Target, the host attachment protein from Pseudomonadota: MNKIWVLVANQAEAQFYACKRLPGKLVPTGALINEEGAAHARDLISDAPGRVHDRTGNARHMMEPDTAVKVEIRRRFVKEIVGRLEAAHQRRDFDELVVLAAPAVLGVIRKTMTSGLAKTVIREMPKDLIGQSLDKIEAQLKREFELV

Starting antibody Fv: VH: QVQLPESGPRLVKPSETLSLTCSVSGESISNRNYLWTWIRQHPGKGLEWIGNINSSGSTNYSPSLKTRLTISIDTSKNQFYLRLNSATAADTAVYYCARAPGYSSGVLYFGEGMEVWGQGTTVTVSS VL: DIVMTQSPLSLPVTPGEPASISCRSSQSLELLDNFHFLDWYLQKPGQSPQLLIYLASSRASGVPDRFSGSGSGTYFTLKISRVEAEDVGVYYCMQNVQNPLTFGQGTKVEIK

In silico complex, binder last:
Amino acid sequence: MNKIWVLVANQAEAQFYACKRLPGKLVPTGALINEEGAAHARDLISDAPGRVHDRTGNARHMMEPDTAVKVEIRRRFVKEIVGRLEAAHQRRDFDELVVLAAPAVLGVIRKTMTSGLAKTVIREMPKDLIGQSLDKIEAQLKREFELV
Amino acid sequence: QVQLPESGPRLVKPSETLSLTCSVSGESISNRNYLWTWIRQHPGKGLEWIGNINSSGSTNYSPSLKTRLTISIDTSKNQFYLRLNSATAADTAVYYCARAPGYSSGVLYFGEGMEVWGQGTTVTVSS
Amino acid sequence: DIVMTQSPLSLPVTPGEPASISCRSSQSLELLDNFHFLDWYLQKPGQSPQLLIYLASSRASGVPDRFSGSGSGTYFTLKISRVEAEDVGVYYCMQNVQNPLTFGQGTKVEIK
């Protein structure tokens, strides 16, 4: 039986899930929070255990960066996402990958993946599901994978 | 294979400094994906988190130990260290180092817990 | 500090039978909507702790599928579907929501 991971991502957050089959139940395996792209990350840094204390958690609202800064922030975050996927794939944590990501993030993910990792991707959806319950993410995948 | 042996004196006199070394092998301590962690276990009791350090030298300390505690890192030796000043009998414990998931490039990671532990070293604080 | 309370503190078991350990936290361990920051560790006699379960329900690498974790909010459960003799030791839950990281008191599992 192939091992399946599901990536859910936008510019501020990435969530990793495992499942035995699609459609099926998702089990969280990890998450990334982009400190540069989210006010929520600053709140987590100030209170969360095991985090580096030299964070910039002073502002609850980020100033909207210009277009060039946004591109660089996104590129750096996607590099971390792909690096985690590469490491997990090398550990044989998954054979197949489903990517659900905001369109701009998905585009950068495609450009950043190695050919080996890209071959694991069985489905992509340009949809930002960050903030949705597991039930809603599972329902979206059910719709996608019930089409034979 | 990653290993985290602890070393240091097994007996420390009251008021002296408890000093331990964790030697990391099988990977680089400069890996920014990890927090290098100290945990202790008092005789007949459970586990107590002491603190951690990342590859850049940034630390988090248990509030109960913070005034006496220094955790440091030497990437050239692939080691990190625990110093606990003004030792008392209450500091008698088995001390473990562990590798935890952590900060990378301005990005917080949440995932695997402490997957890799040292074998532990017993430190007794006594006259 | 988040207080972690385990039950039972001592659990005699018969090999082949199921076992269950509960862990209750003084505050919710939920962050990021779908993530519960609760680990389970096993310390076998004379050994260092080893990770069994992270994020409440995910098995660590190499952990047999007879171990499962569940729960949400403030109440979590570790289950062993069929206990083996090698499963004896002290089980600890740990929260990873805020500093200081805190452990439960431990549950000693031993053969009857």

The site spans target strands around Tyr17 and Val27 to Asn34, a helix bearing Glu80 and Arg84, and a loop at Gly131 to Ser133. CDR-H3 pairs its backbone with target Ala31, Ile33 and Glu35, while CDR-L1 and CDR-L2 cover the neighbouring surface. Binder residues are marked HC (heavy chain) or LC (light chain) and numbered sequentially along each chain. Nothing here is measured; every structure and outcome is a prediction.

With LC F37A, the binder is a stronger predicted hit than the starting design. Neither side chain at this CDR-L1 position keeps a steady hold on the target, so direct contacts do not explain the gain. The pose shifts, suggesting that removing the ring lets the antibody settle differently. This variant becomes the incumbent, the best design so far and the base for further mutation.

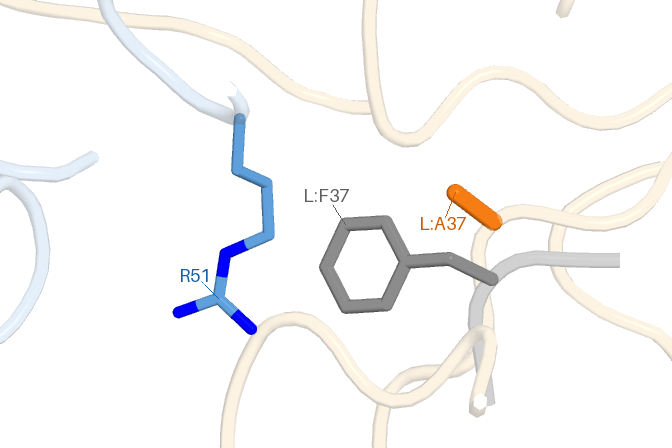
LC F37A with target Arg51, showing the old side chain in gray, the new one in orange and the target in blue. These views use one predicted model apiece and draw its polar contacts as dashes; the text follows the consensus of the predictions, so the two can differ.

For this binder, HC N33R greatly hinders predicted binding. HC Asn33 in CDR-H1 rests against target Arg84, and with arginine there the complex cannot be placed reliably. Neighbouring positive charges may be awkward in this background, but without a pose the cause stays open.

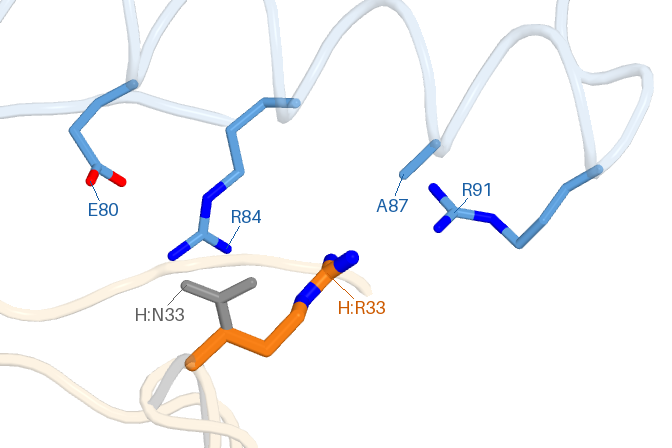
HC N33R laid onto the incumbent's pose, with target Glu80, Arg84, Ala87 and Arg91.

The thing to know about HC S104N is that it leaves the modelled interaction about where it was. HC Ser104 in CDR-H3 hydrogen-bonds to target Glu80. Asparagine, also a donor, keeps that bond and adds some packing, to no clear benefit. Serine stays.

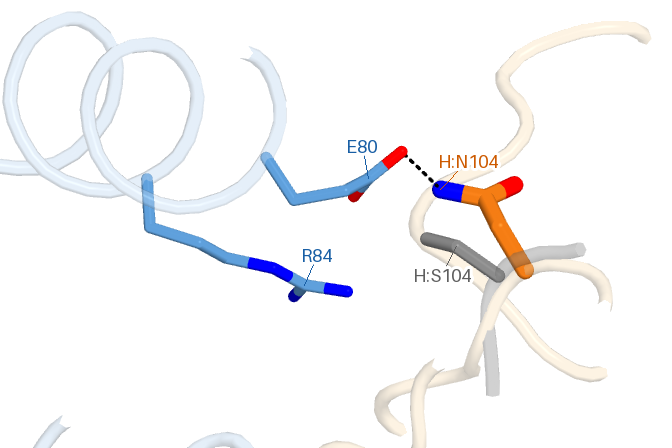
HC S104N with target Glu80 and Arg84.

Binding-wise, the HC Y109R variant is predicted to be severely impaired. HC Tyr109 in CDR-H3 lies against target Leu32 and Arg84, whereas the variant has no dependable pose. An aromatic ring suits both a hydrocarbon and a cation; arginine probably fits the first poorly and repels the second.

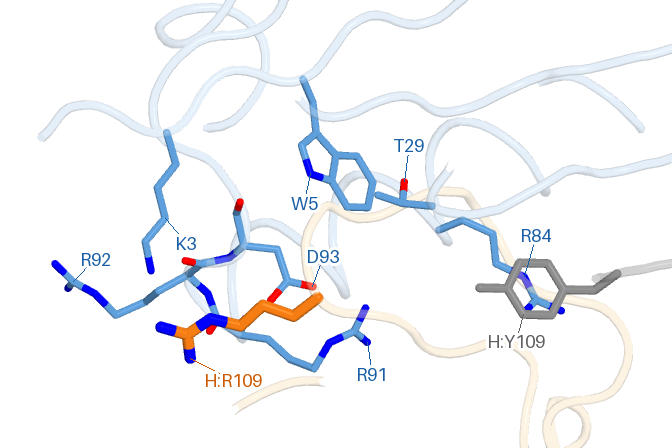
HC Y109R superimposed on the incumbent's pose, with target residues including Thr29, Arg84 and Arg91.

The binder with HC Y103D is a far weaker computed hit than the incumbent. HC Tyr103 has no lasting target contact, yet aspartate leaves the docking uncertain. No lost contact accounts for this; perhaps a carboxylate here disturbs the shape of CDR-H3.

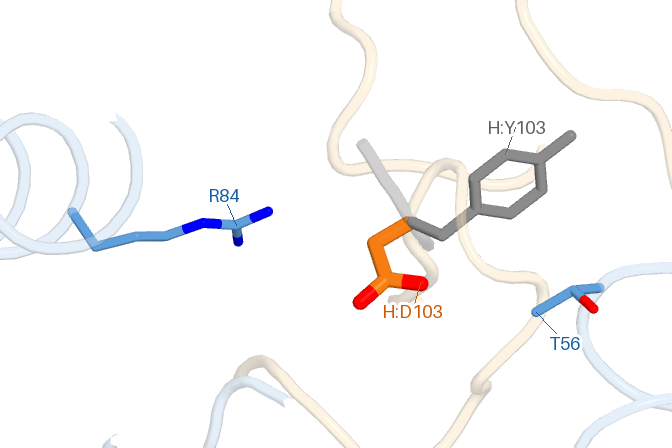
HC Y103D laid onto the incumbent's pose, with target Thr56 and Arg84.

HC G102E is expected to hinder binding badly. HC Gly102 only grazes target Arg84, and the glutamate variant cannot be positioned with confidence. An acid near arginine looks attractive, but this part of CDR-H3 may need glycine's small size or backbone freedom.

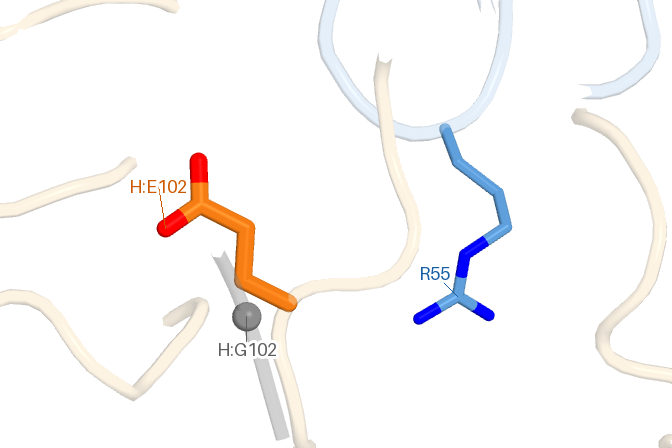
HC G102E superimposed on the incumbent's pose, with target Arg55.

What matters about HC Y109I is that it weakens the predicted interaction. Isoleucine retains tyrosine's contact with target Leu32 but not with Arg84, and the pose moves. HC Phe110 gains packing against target Ala31, while HC Asn33 loses target Arg84 and LC Leu55 loses target Pro28. A short, branched side chain seems unable to bridge strand and helix.

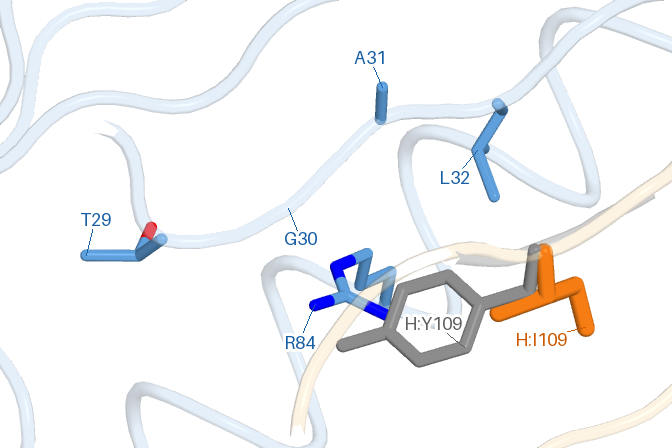
HC Y109I with target Thr29 to Leu32 and Arg84.

In computed binding, the HC Y109L variant is impaired. Leucine touches both target Leu32 and Arg84, as tyrosine does, so the partners alone do not explain the loss. The flat ring likely offers arginine a better surface than an aliphatic group can. Tyrosine stays.

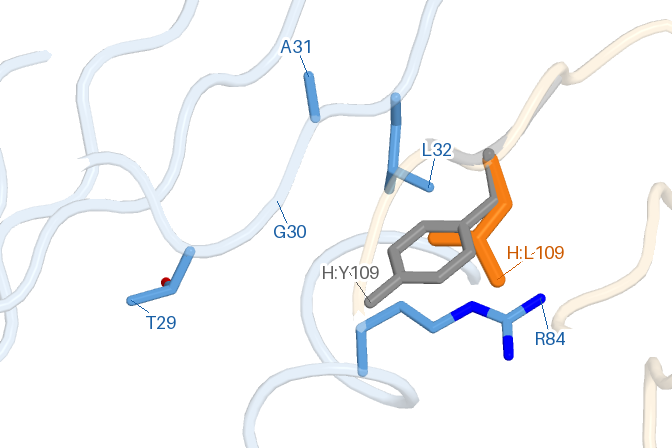
HC Y109L with target Thr29 to Leu32 and Arg84.

With HC N33R, LC D33K and LC V97P together, the binder is a stronger predicted hit than the incumbent. HC Arg33 keeps the packing against target Arg84 and adds a hydrogen bond to the Gly83 backbone. In CDR-L1, LC Asp33 meets only target Gly131, while the longer lysine also lies along Gln132 and Ser133. LC position 97 in CDR-L3 makes no persistent contact before or after.

All three mutations carry forward, and none can be credited alone. Notice that HC N33R by itself does very poorly: a mutation's effect can depend on its company.

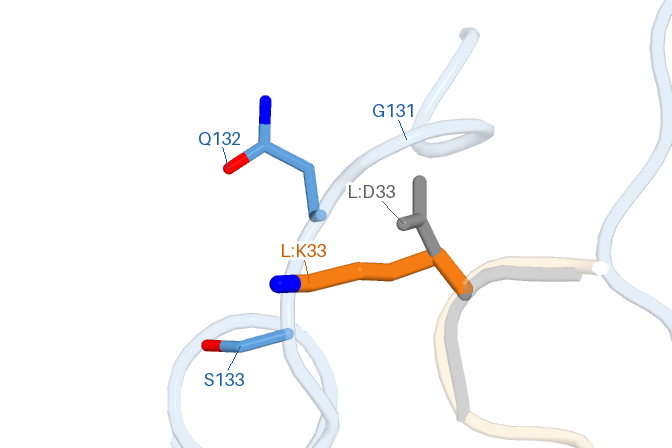
LC D33K with target Gly131, Gln132 and Ser133.

For the new incumbent, LC N34D is modelled as roughly binding-neutral. LC Asn34 in CDR-L1 hydrogen-bonds to target Tyr17 and the backbones of Gln132 and Leu134. Aspartate, lacking the amide donor, merely brushes target Pro28 and Leu134. HC Phe110 also loses its packing with target Ile33, and LC Lys33 with target Gly131. Why these losses cost so little is unclear, and asparagine is retained.

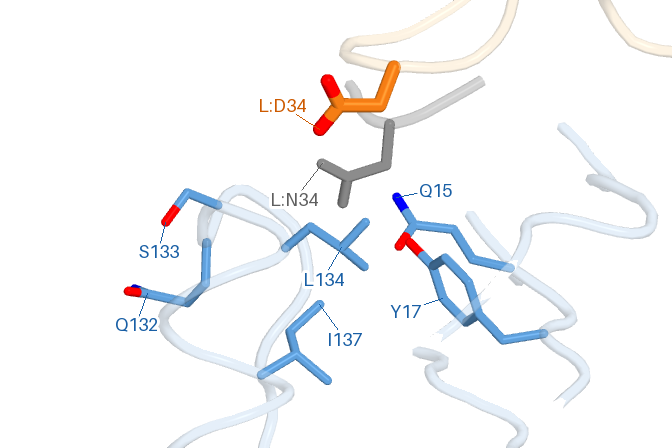
LC N34D with target residues including Tyr17, Gln132, Ser133 and Leu134.

The point about HC F110G is that it sharply weakens the computed interaction. HC Phe110 in CDR-H3 pairs its backbone with target Ala31 and leans on Ile33; glycine does neither and just skims target Thr29. The salt bridge from HC Arg32 to target Glu80 goes, as does the contact of HC Tyr109 with target Arg84, and LC Arg59 approaches the like-charged target Lys20. Glycine can make backbone hydrogen bonds, so a side chain presumably helps hold this segment in register.

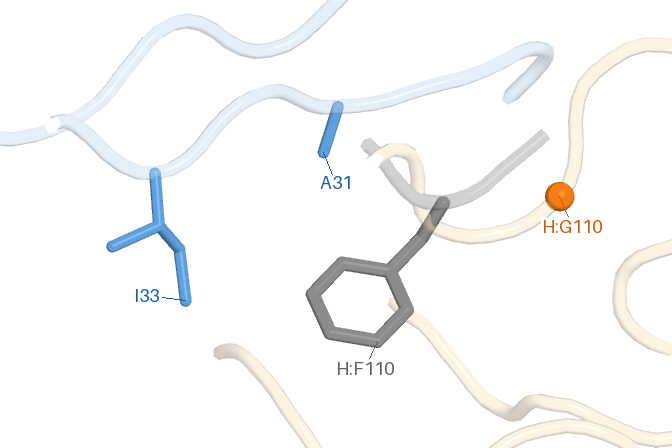
HC F110G with target Ala31 and Ile33.

Binding-wise, the LC Y54W variant is predicted to be essentially unchanged. This framework tyrosine sits against target Thr29, while tryptophan hydrogen-bonds to that residue's backbone. The trade appears even and is not adopted.

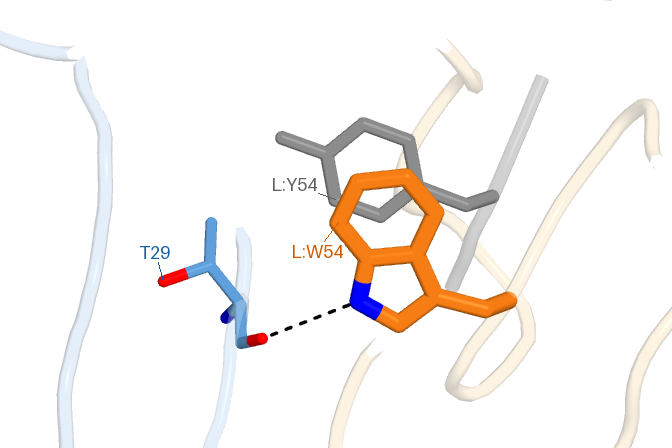
LC Y54W with target Thr29.

The binder with HC Y103S is a stronger modelled hit than the incumbent. Tyrosine has no regular partner on the target, serine lightly touches target Arg84, and HC Arg32 loses its salt bridge to target Glu80. These contacts hardly explain the gain. Given the aspartate result, a small, uncharged residue may let CDR-H3 sit more comfortably. This variant takes over as incumbent.

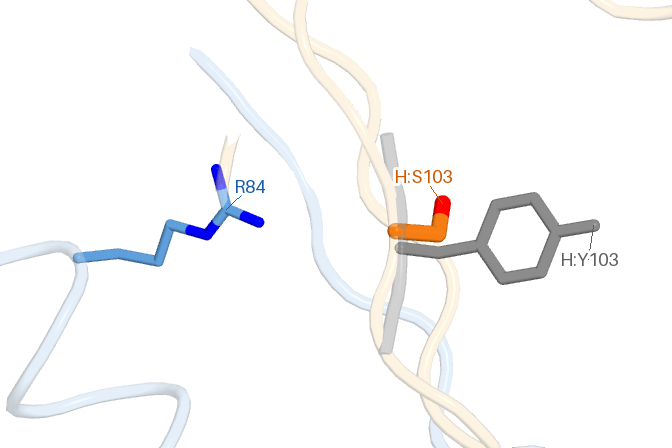
HC Y103S with target Arg84.

For this binder, HC R33Y is about neutral for predicted binding. HC Arg33 lies against target Arg84 despite their like charges. Tyrosine removes that pairing, contacts target Gly83, Arg84 and Ala87, and hydrogen-bonds to the Gly83 backbone. The salt bridge from HC Arg32 to target Glu80 also returns. Tidier-looking chemistry brings no clear gain, so arginine stays.

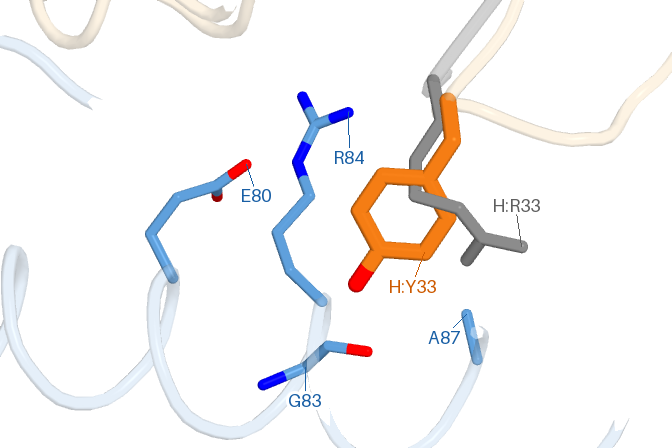
HC R33Y with target Glu80, Gly83, Arg84 and Ala87.

The thing to know about HC L108K, HC F110V and LC S57T together is that they leave the predicted interaction much the same. HC Lys108 keeps leucine's backbone bond to target Ile33 and contact with Glu35, adding packing against Ile33. HC Val110 keeps the backbone bond to target Ala31 and rests there instead of on Ile33. LC position 57 in CDR-L2 still only grazes target Val27 and Pro28, while HC Arg33 gains contact with target Gly83. The intact backbone pairing may explain the tolerance. The incumbent stands.

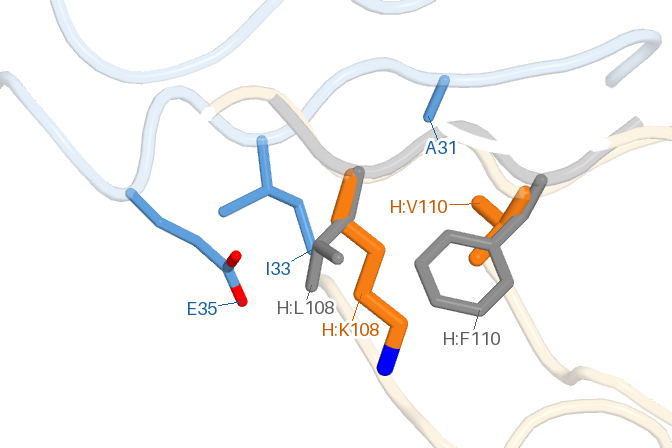
HC L108K and HC F110V with target Ala31, Ile33 and Glu35.

The best design overall carries HC N33R and Y103S with LC D33K, F37A and V97P. It is predicted to bind far better than the start, with a confidently modelled interface.

Final sequence: VH: QVQLPESGPRLVKPSETLSLTCSVSGESISNRRYLWTWIRQHPGKGLEWIGNINSSGSTNYSPSLKTRLTISIDTSKNQFYLRLNSATAADTAVYYCARAPGSSSGVLYFGEGMEVWGQGTTVTVSS VL: DIVMTQSPLSLPVTPGEPASISCRSSQSLELLKNFHALDWYLQKPGQSPQLLIYLASSRASGVPDRFSGSGSGTYFTLKISRVEAEDVGVYYCMQNPQNPLTFGQGTKVEIK

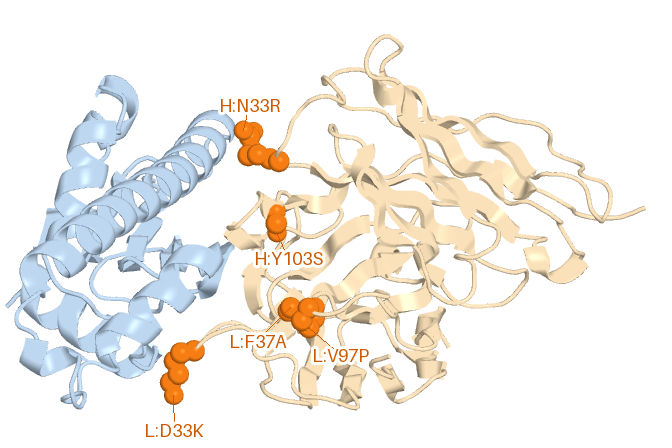
The final complex, with the target pale blue, the binder pale orange and side chains that differ from the start as orange spheres.

What does this target want? The predictions favor a CDR-H3 whose backbone at HC 106, 108 and 110 pairs with target Glu35, Ile33 and Ala31. Hydrophobic HC Val107 covers target Leu32 and Phe77, and aromatic HC Tyr109 bridges Leu32 and Arg84. Nearby, they favor glycine at HC 102, a small neutral residue at HC 103 and a hydrogen-bond donor at HC 104. Arginine and tyrosine serve comparably at HC 33 in the final background.

LC Leu32, Phe35 and Leu55 supply nonpolar cover for the target strands, with tyrosine or tryptophan acceptable at LC 54. The predictions prefer small alanine at LC 37, and support LC Lys33, LC Pro97 and HC Arg33 as a set. They argue against glutamate at HC 102, aspartate at HC 103, arginine or aliphatic replacements at HC 109, glycine at HC 110, and HC N33R on its own.